Designing a nanobody against a DUF1902 domain-containing protein

The target is a DUF1902 domain-containing protein from Euryarchaeota: MEVNVMLVRFNIFYYDEGWTARATDHGIITQGETIGELLDNIIEATELNFEDQIGQGEQITVTVTTEPVPDFILELDQADAEPLTQQFECQFKVDRNVKATSC

The starting nanobody, numbered sequentially along its chain, is: EVQLQASGGGLVQAGGSLRLSCAASRSSSDIFAWGWYRQAPGKQRELVASIIGSRYPKYPDSVKGRFAISRDNAENTVYLQMNSLKPEDTAVYYCNTALVTGEQFWGQGTQVTVSS

Structure prediction before any mutation:
Amino acid sequence: MEVNVMLVRFNIFYYDEGWTARATDHGIITQGETIGELLDNIIEATELNFEDQIGQGEQITVTVTTEPVPDFILELDQADAEPLTQQFECQFKVDRNVKATSC
Amino acid sequence: EVQLQASGGGLVQAGGSLRLSCAASRSSSDIFAWGWYRQAPGKQRELVASIIGSRYPKYPDSVKGRFAISRDNAENTVYLQMNSLKPEDTAVYYCNTALVTGEQFWGQGTQVTVSS
Repeated sequence: MEVNVMLVRFNIFYYDEGWTARATDHGIITQGETIGELLDNIIEATELNFEDQIGQGEQITVTVTTEPVPDFILELDQADAEPLTQQFECQFKVDRNVKATSC
Repeated sequence: EVQLQASGGGLVQAGGSLRLSCAASRSSSDIFAWGWYRQAPGKQRELVASIIGSRYPKYPDSVKGRFAISRDNAENTVYLQMNSLKPEDTAVYYCNTALVTGEQFWGQGTQVTVSS
């Protein structure tokens, strides 16, 4: 079976009491207080950003990987680097039937 | 490619208020973070306020409770409301923005002078 597959890469970091996710190739940003909330928001942002493709039956493969707090964030706040508090890696698909992740 | 225009500086008596504005030349959809900084003669540039995504604003202790950063995404503009101004707040104030990619842009600054 041929399926159009598109890959969206989110890098996530914990900073200032919350999680931030960015998919720089697509200009997508979302946030959450917990990993669970963040994942829900990533799915929602992906559905909105690729609504047409999903409606045509395409599957969007999403990867979520922890990154250190980006240097530009630390520069903005004139802050010292914070230790990476969690390692997290997950991959799941978003399509017309997406309900749960295997994270 | 993003140009920032800061305005609203001036001369004010101690205890007074000012509101600074910083407008970006393009859509806020790519803008990830905003910051306000100040630099007084002979001093290092210091953070005054920052806003990253939809998180709570951050402030150094020297201005906390007196200054408030806010943004208007529809106008691609960030504001700094400065209340209870003191002579030590005298400085050139700069705005900065960062795109989701990490690329940063700076405004040219606006002078704030607080007389005693």

Every structure and binding effect here is a computer prediction, not a measurement.

The first round swaps I to D at position 52 and V to T at position 100, which, from what the model says, likely diminishes binding greatly. In the starting design, our first parent sequence, I52 rests against target Y15 and I73, and V100 against target R22 and G27. The variant cannot be placed reliably. Both swaps make nonpolar contacts polar, so either could be responsible.

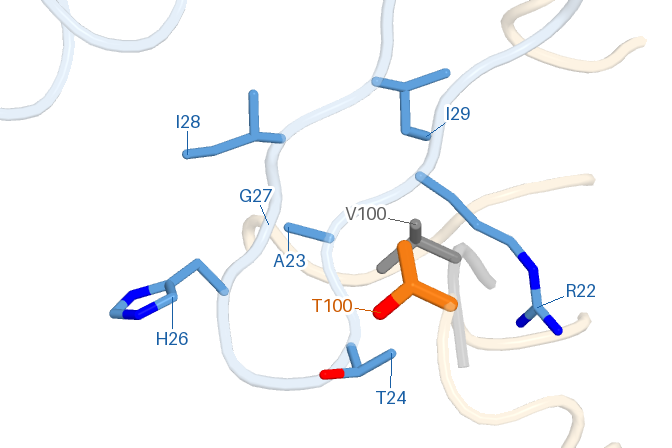
V to T at position 100 near target R22, G27 and I29, with the old side chain gray, the new one orange and target residues blue. The close-ups each come from a single predicted structure, whose polar contacts are dashed; a bond that most other predictions lack is treated as absent in the text.

Here's my read on I to L at position 52: probably a gain in affinity. Leucine keeps isoleucine's contacts with target Y15 and I73 and its backbone hydrogen bond to target Q31. Unchanged contacts cannot explain the gain, though leucine's shape may fit this hydrophobic patch better. L52 joins the parent sequence.

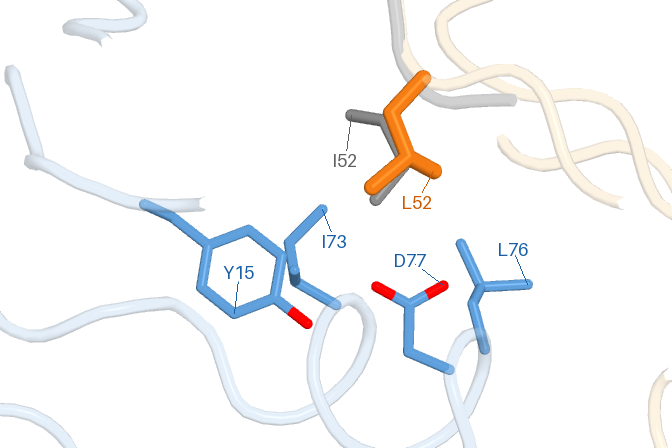
I to L at position 52, with target Y15 and I73.

Swapping G to E at position 102 is predicted to compromise affinity. Glycine only grazes target F72, whereas glutamate lies against it and forms a salt bridge with target R22. Elsewhere, however, binder L52 loses target Y15, and binder K58 loses its salt bridge to target D77. The new charge pair apparently does not repay those losses, so G102 stays.

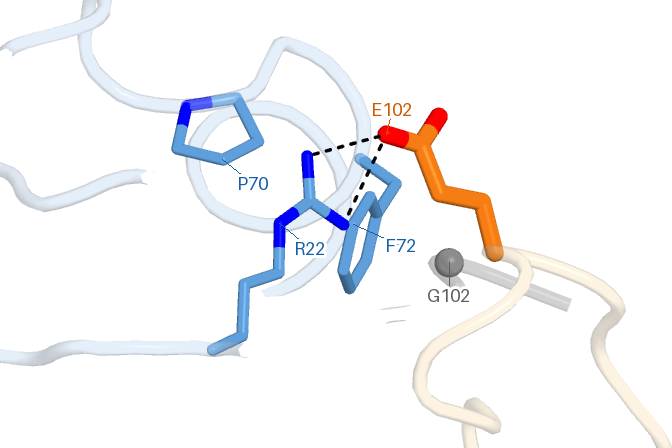
G to E at position 102, with target R22 and F72.

In the modelled complex, the variant with D to F at position 30 binds far less favorably than the parent sequence. D30, in the binder's CDR1 loop, touches target G27, and with phenylalanine no dependable pose emerges. The ring may be too bulky, or the aspartate itself may matter. We keep D30.

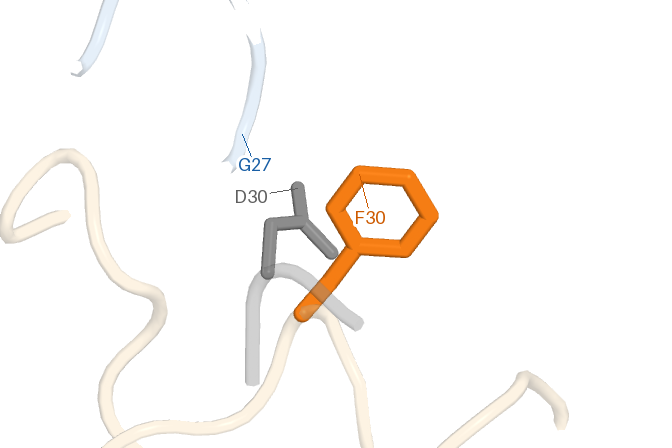
D to F at position 30, with target G27.

Pairing D to A at position 30 with A to N at position 98 likely weakens binding sharply, the model says. In the parent sequence, D30 meets target G27 and A98 sits against target F72. The variant's placement is too uncertain to read, and we cannot divide the blame. Both swaps are dropped.

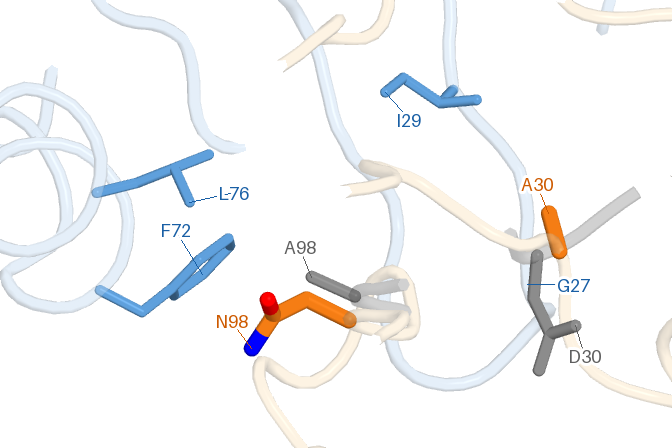
D to A at position 30 and A to N at position 98, with target G27 and F72.

My read on D to Q at position 30 is a large predicted loss in affinity. Glutamine is polar but longer and uncharged, and again no trustworthy complex forms. Every replacement tried here has fared badly, which the modest contact with target G27 hardly explains. Perhaps D30, which we retain, helps shape its loop.

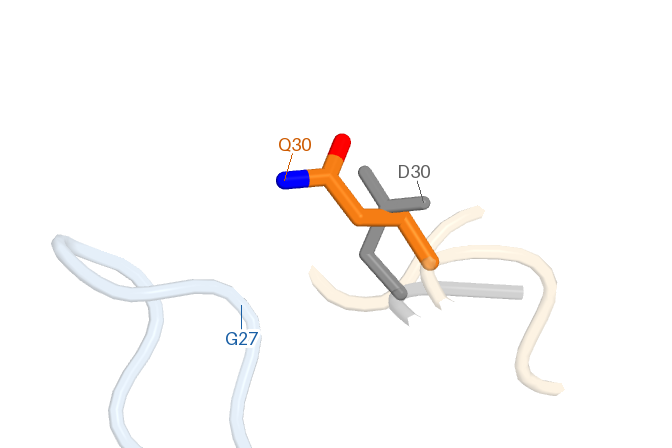
D to Q at position 30, with target G27.

Swapping S to N at position 29 and G to F at position 102 is expected to compromise affinity severely. Binder S29 only brushes target G27 and I29, as G102 does target F72, yet the variant finds no convincing pose. Alongside the glutamate result, this suggests that position 102 needs glycine's small size or flexibility, although the swap is not isolated here. Neither is kept.

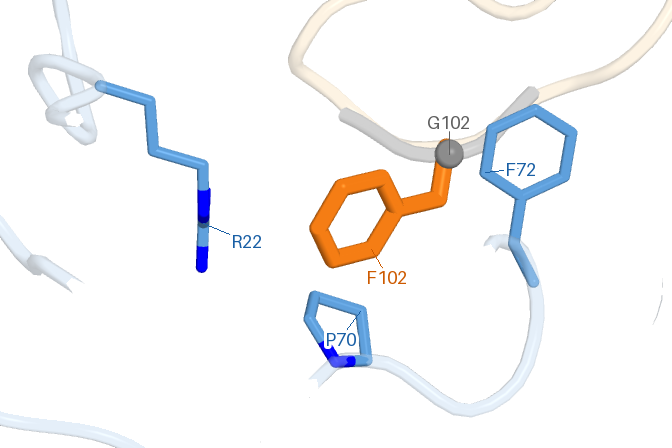
G to F at position 102, with target R22 and F72.

With T to L at position 101, the modelled variant binds much less favorably than the parent sequence. T101, in CDR3, makes only glancing contact with target R22, T24 and F72, and leucine leaves the docking unresolved. Such light contacts do not explain so large an effect; threonine may support the loop's conformation. It stays.

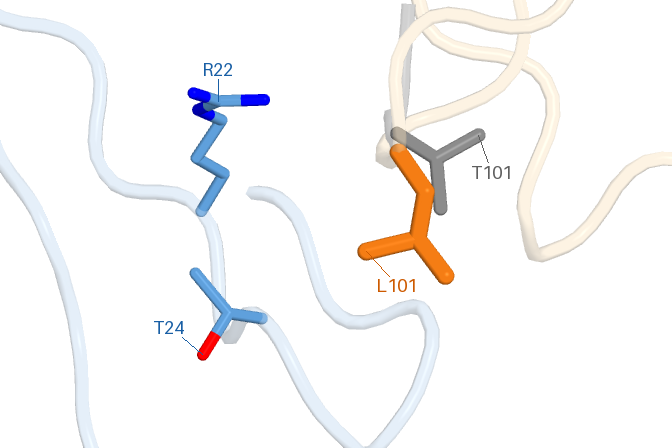
T to L at position 101, with target R22 and T24.

From what the model says, V to T at position 100, now alone, likely diminishes binding. Threonine preserves the backbone hydrogen bond to target R22 and the contact with target I29, but loses valine's contacts with target T24 and G27. Trading a methyl for a hydroxyl probably weakens nonpolar packing, so V100 remains. This loss is milder than the first round's, suggesting that D52 contributed there.

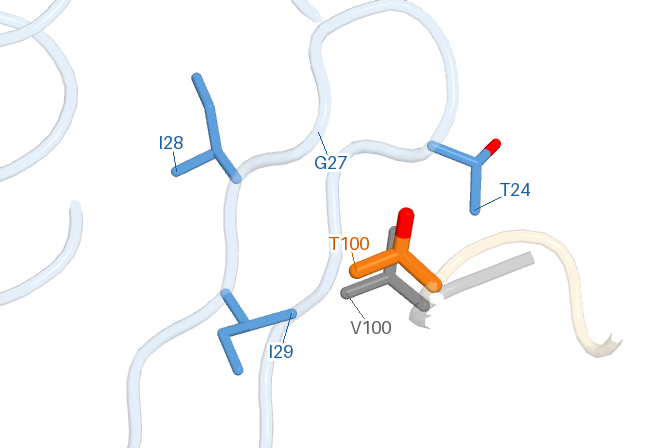
V to T at position 100, with target T24, G27 and I29.

Here's my read on K to S at position 58: probably a steep loss in affinity. K58, in CDR2, lies against target D16 and forms a salt bridge with target D77. Serine has neither the reach nor the charge for this acidic patch, which plausibly explains why no reliable pose appears. We keep lysine.

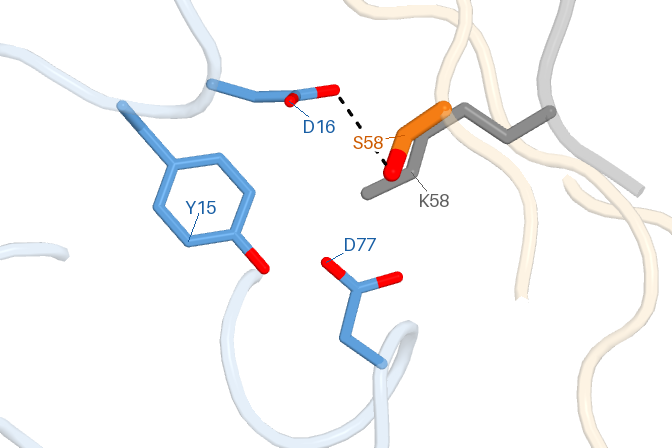
K to S at position 58, with target Y15, D16 and D77.

Swapping S to Y at position 50 and R to Y at position 55 compromises predicted affinity. Y50 gives up serine's hydrogen bond to target D77 for one to target D16, though it still touches D77. Y55 scarcely reaches target Q31, which arginine lay against. Binder L47 and L52 also lose packing on target Q78 and Y15, respectively. The rings may displace the binder, but their effects cannot be separated, and both are dropped.

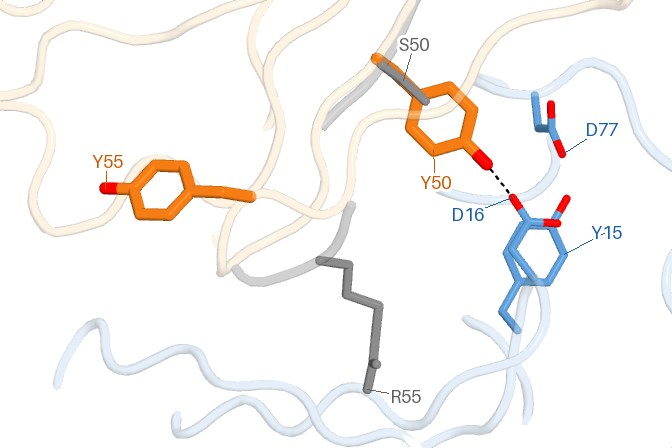
S to Y at position 50 and R to Y at position 55, with target Y15, D16 and D77 and the old binder overlaid on the new pose.

In the computed complex, the variant with F to L at position 32 binds more favorably than the parent sequence. Leucine retains phenylalanine's contacts with target I29, F72 and I73 but loses target T20, while binder V100 loses target G27. A smaller, more flexible side chain may settle more comfortably into this hydrophobic cluster, even though it touches less. L32 is carried forward.

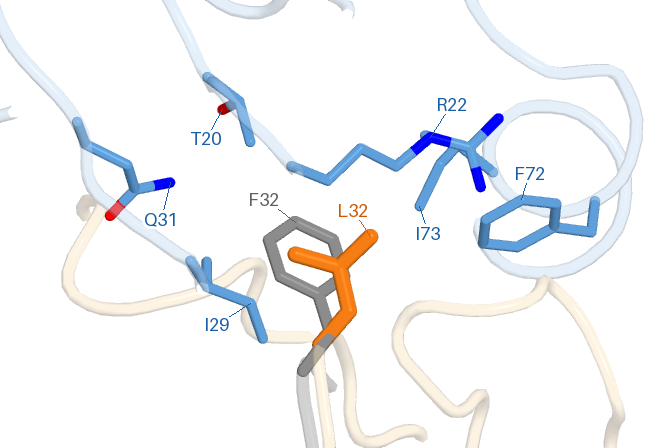
F to L at position 32, with target T20, I29, F72 and I73.

By the model's account, A to N at position 98, on its own, likely diminishes binding greatly. Asparagine still touches target F72, but the binder's framework contacts change. Binder L47 and S50 gain packing on target L76, while binder Y37 and L47 lose hydrogen bonds to target L76 and Q78, respectively. A larger, polar group beside the aromatic ring probably shifts the binder. A98 stays.

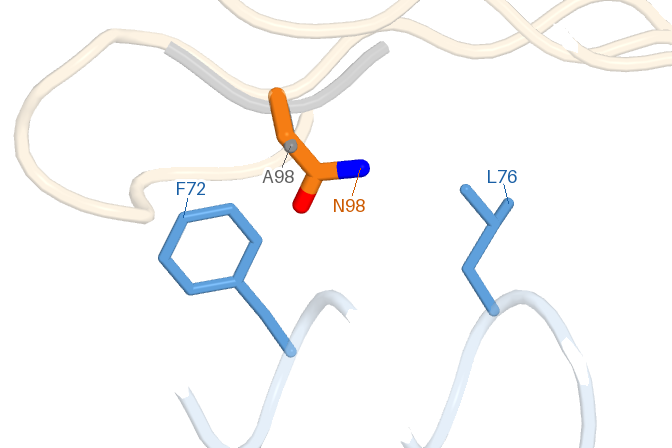
A to N at position 98, with target F72 and L76.

I read K to Y at position 58 as a large predicted loss in affinity. Tyrosine hydrogen-bonds to the backbone of target D77, but lysine's salt bridge to D77 and hydrogen bond to target Y15 vanish, and binder L47 loses target Q78. Serine and tyrosine differ greatly in size and both fare badly, pointing to charge as the missing feature. K58 remains.

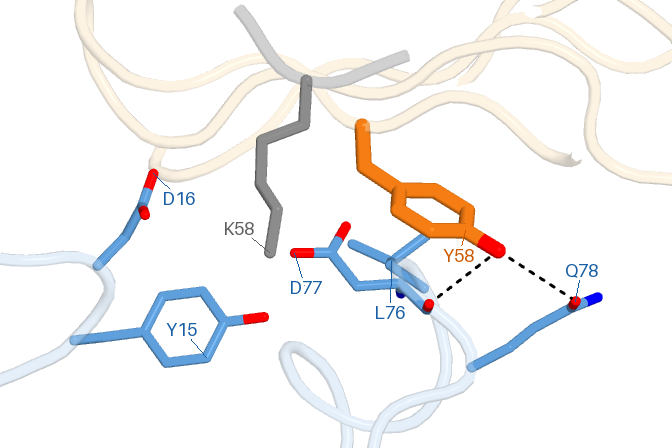
K to Y at position 58, with target Y15, D16 and D77.

Swapping L to P at position 32 and T to N at position 101 is predicted to compromise affinity heavily. L32 nestles against target I29, F72 and I73, while T101 skims target R22 and T24. The variant yields no credible pose. Proline could distort CDR1, but position 101 has already looked sensitive, so either may be responsible. Neither is kept.

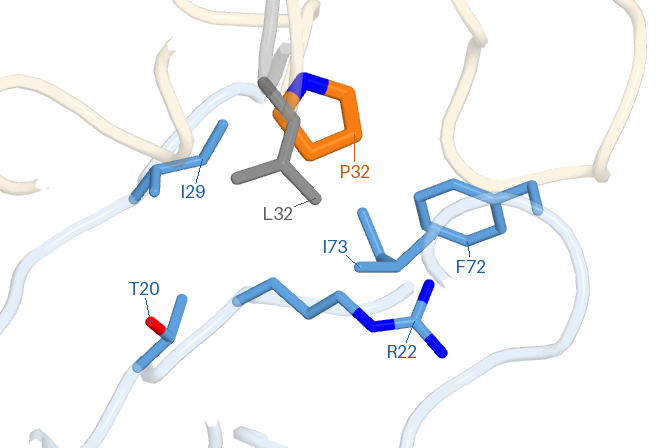
L to P at position 32, with target I29, F72 and I73.

With S to N at position 29 and V to Y at position 100, the modelled variant binds more favorably than the parent sequence. N29, like serine, hardly touches the target. Y100 keeps the backbone hydrogen bond to target R22 and the contact with target I29, while trading packing on target R22 and T24 for the loop residues D25, H26 and G27. A broad ring may suit that loop, though neither swap can claim the credit alone. Both enter the parent sequence.

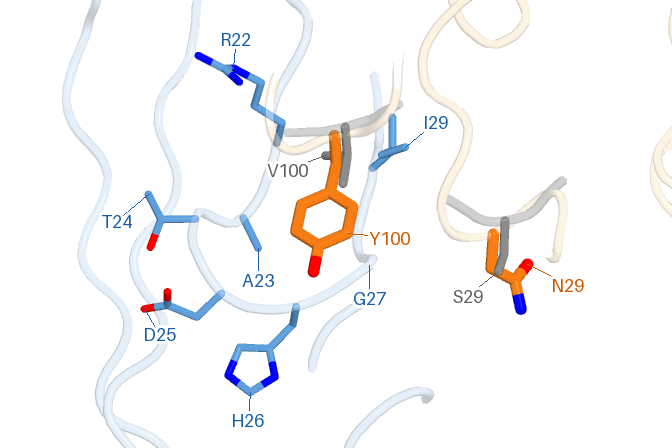
S to N at position 29 and V to Y at position 100, with target R22, D25, H26, G27 and I29.

From what the model says, Y to E at position 100 likely diminishes binding. Glutamate adds hydrogen bonds to the backbone of target G27 and I28 but loses target D25 and H26, and binder Q104 loses its hydrogen bond to target E75. Together with the threonine result, this suggests that the site values nonpolar surface over added polarity. Y100 stays.

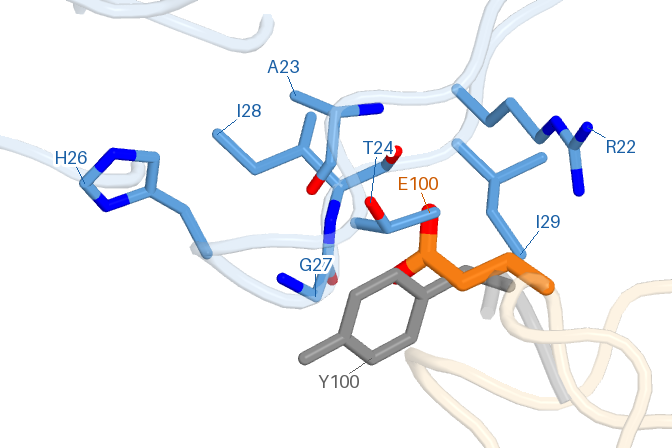
Y to E at position 100, with target R22, H26, G27 and I28.

Here's my read on Y to P at position 56: probably no real difference in affinity. Both residues are only marginally in contact with target D16. Binder R55 gains a hydrogen bond to the D16 backbone, while binder L32 loses target I73. This peripheral position seems tolerant, but without a gain we keep Y56.

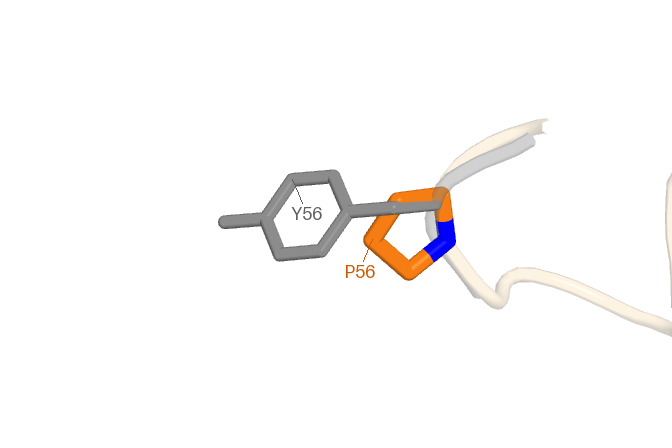
Y to P at position 56, with no target residue close enough to be drawn.

Swapping A to Q at position 33 is predicted to leave affinity about the same. Glutamine keeps alanine's contact with target L76, reaches target I73 and hydrogen-bonds to target D77. However, binder K58 loses target D16, and binder Q104 loses its hydrogen bond to target E75. Gains and losses may cancel, so A33 stays.

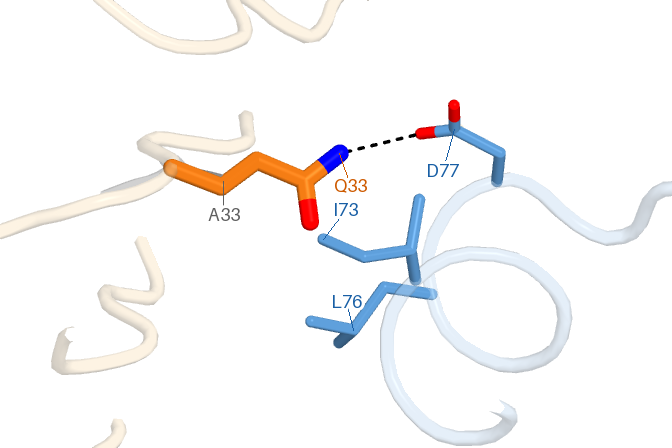
A to Q at position 33, with target I73, L76 and D77.

The best design carries N29, L32, L52 and Y100, and is predicted, with a confidently modelled interface, to bind far better than the start: EVQLQASGGGLVQAGGSLRLSCAASRSSNDILAWGWYRQAPGKQRELVASILGSRYPKYPDSVKGRFAISRDNAENTVYLQMNSLKPEDTAVYYCNTALYTGEQFWGQGTQVTVSS

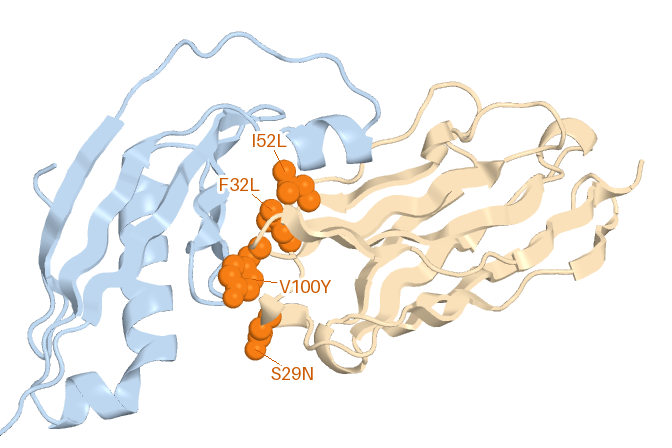
The final complex, with the target pale blue, the binder pale orange and side chains that differ from the start as orange spheres.

Against this target, the predictions favor leucine at binder position 32, facing target I29, F72 and I73, and at position 52, facing target F13 and Y15. They favor a small alanine at 98 against target F72, a positive lysine at 58 for target D16 and D77, and tyrosine at 100, tested only alongside N29, across target D25 to G27. Hydrogen bonds from binder Y37, R45, L47 and S50 to target L76, D77 and Q78 appear worth preserving. The predictions disfavor added polarity at 98 and 100, loss of the charge at 58, and the replacements tried for binder D30, T101 and G102, despite their light contacts. A new hydrogen bond or salt bridge is not expected to help when it costs contacts elsewhere.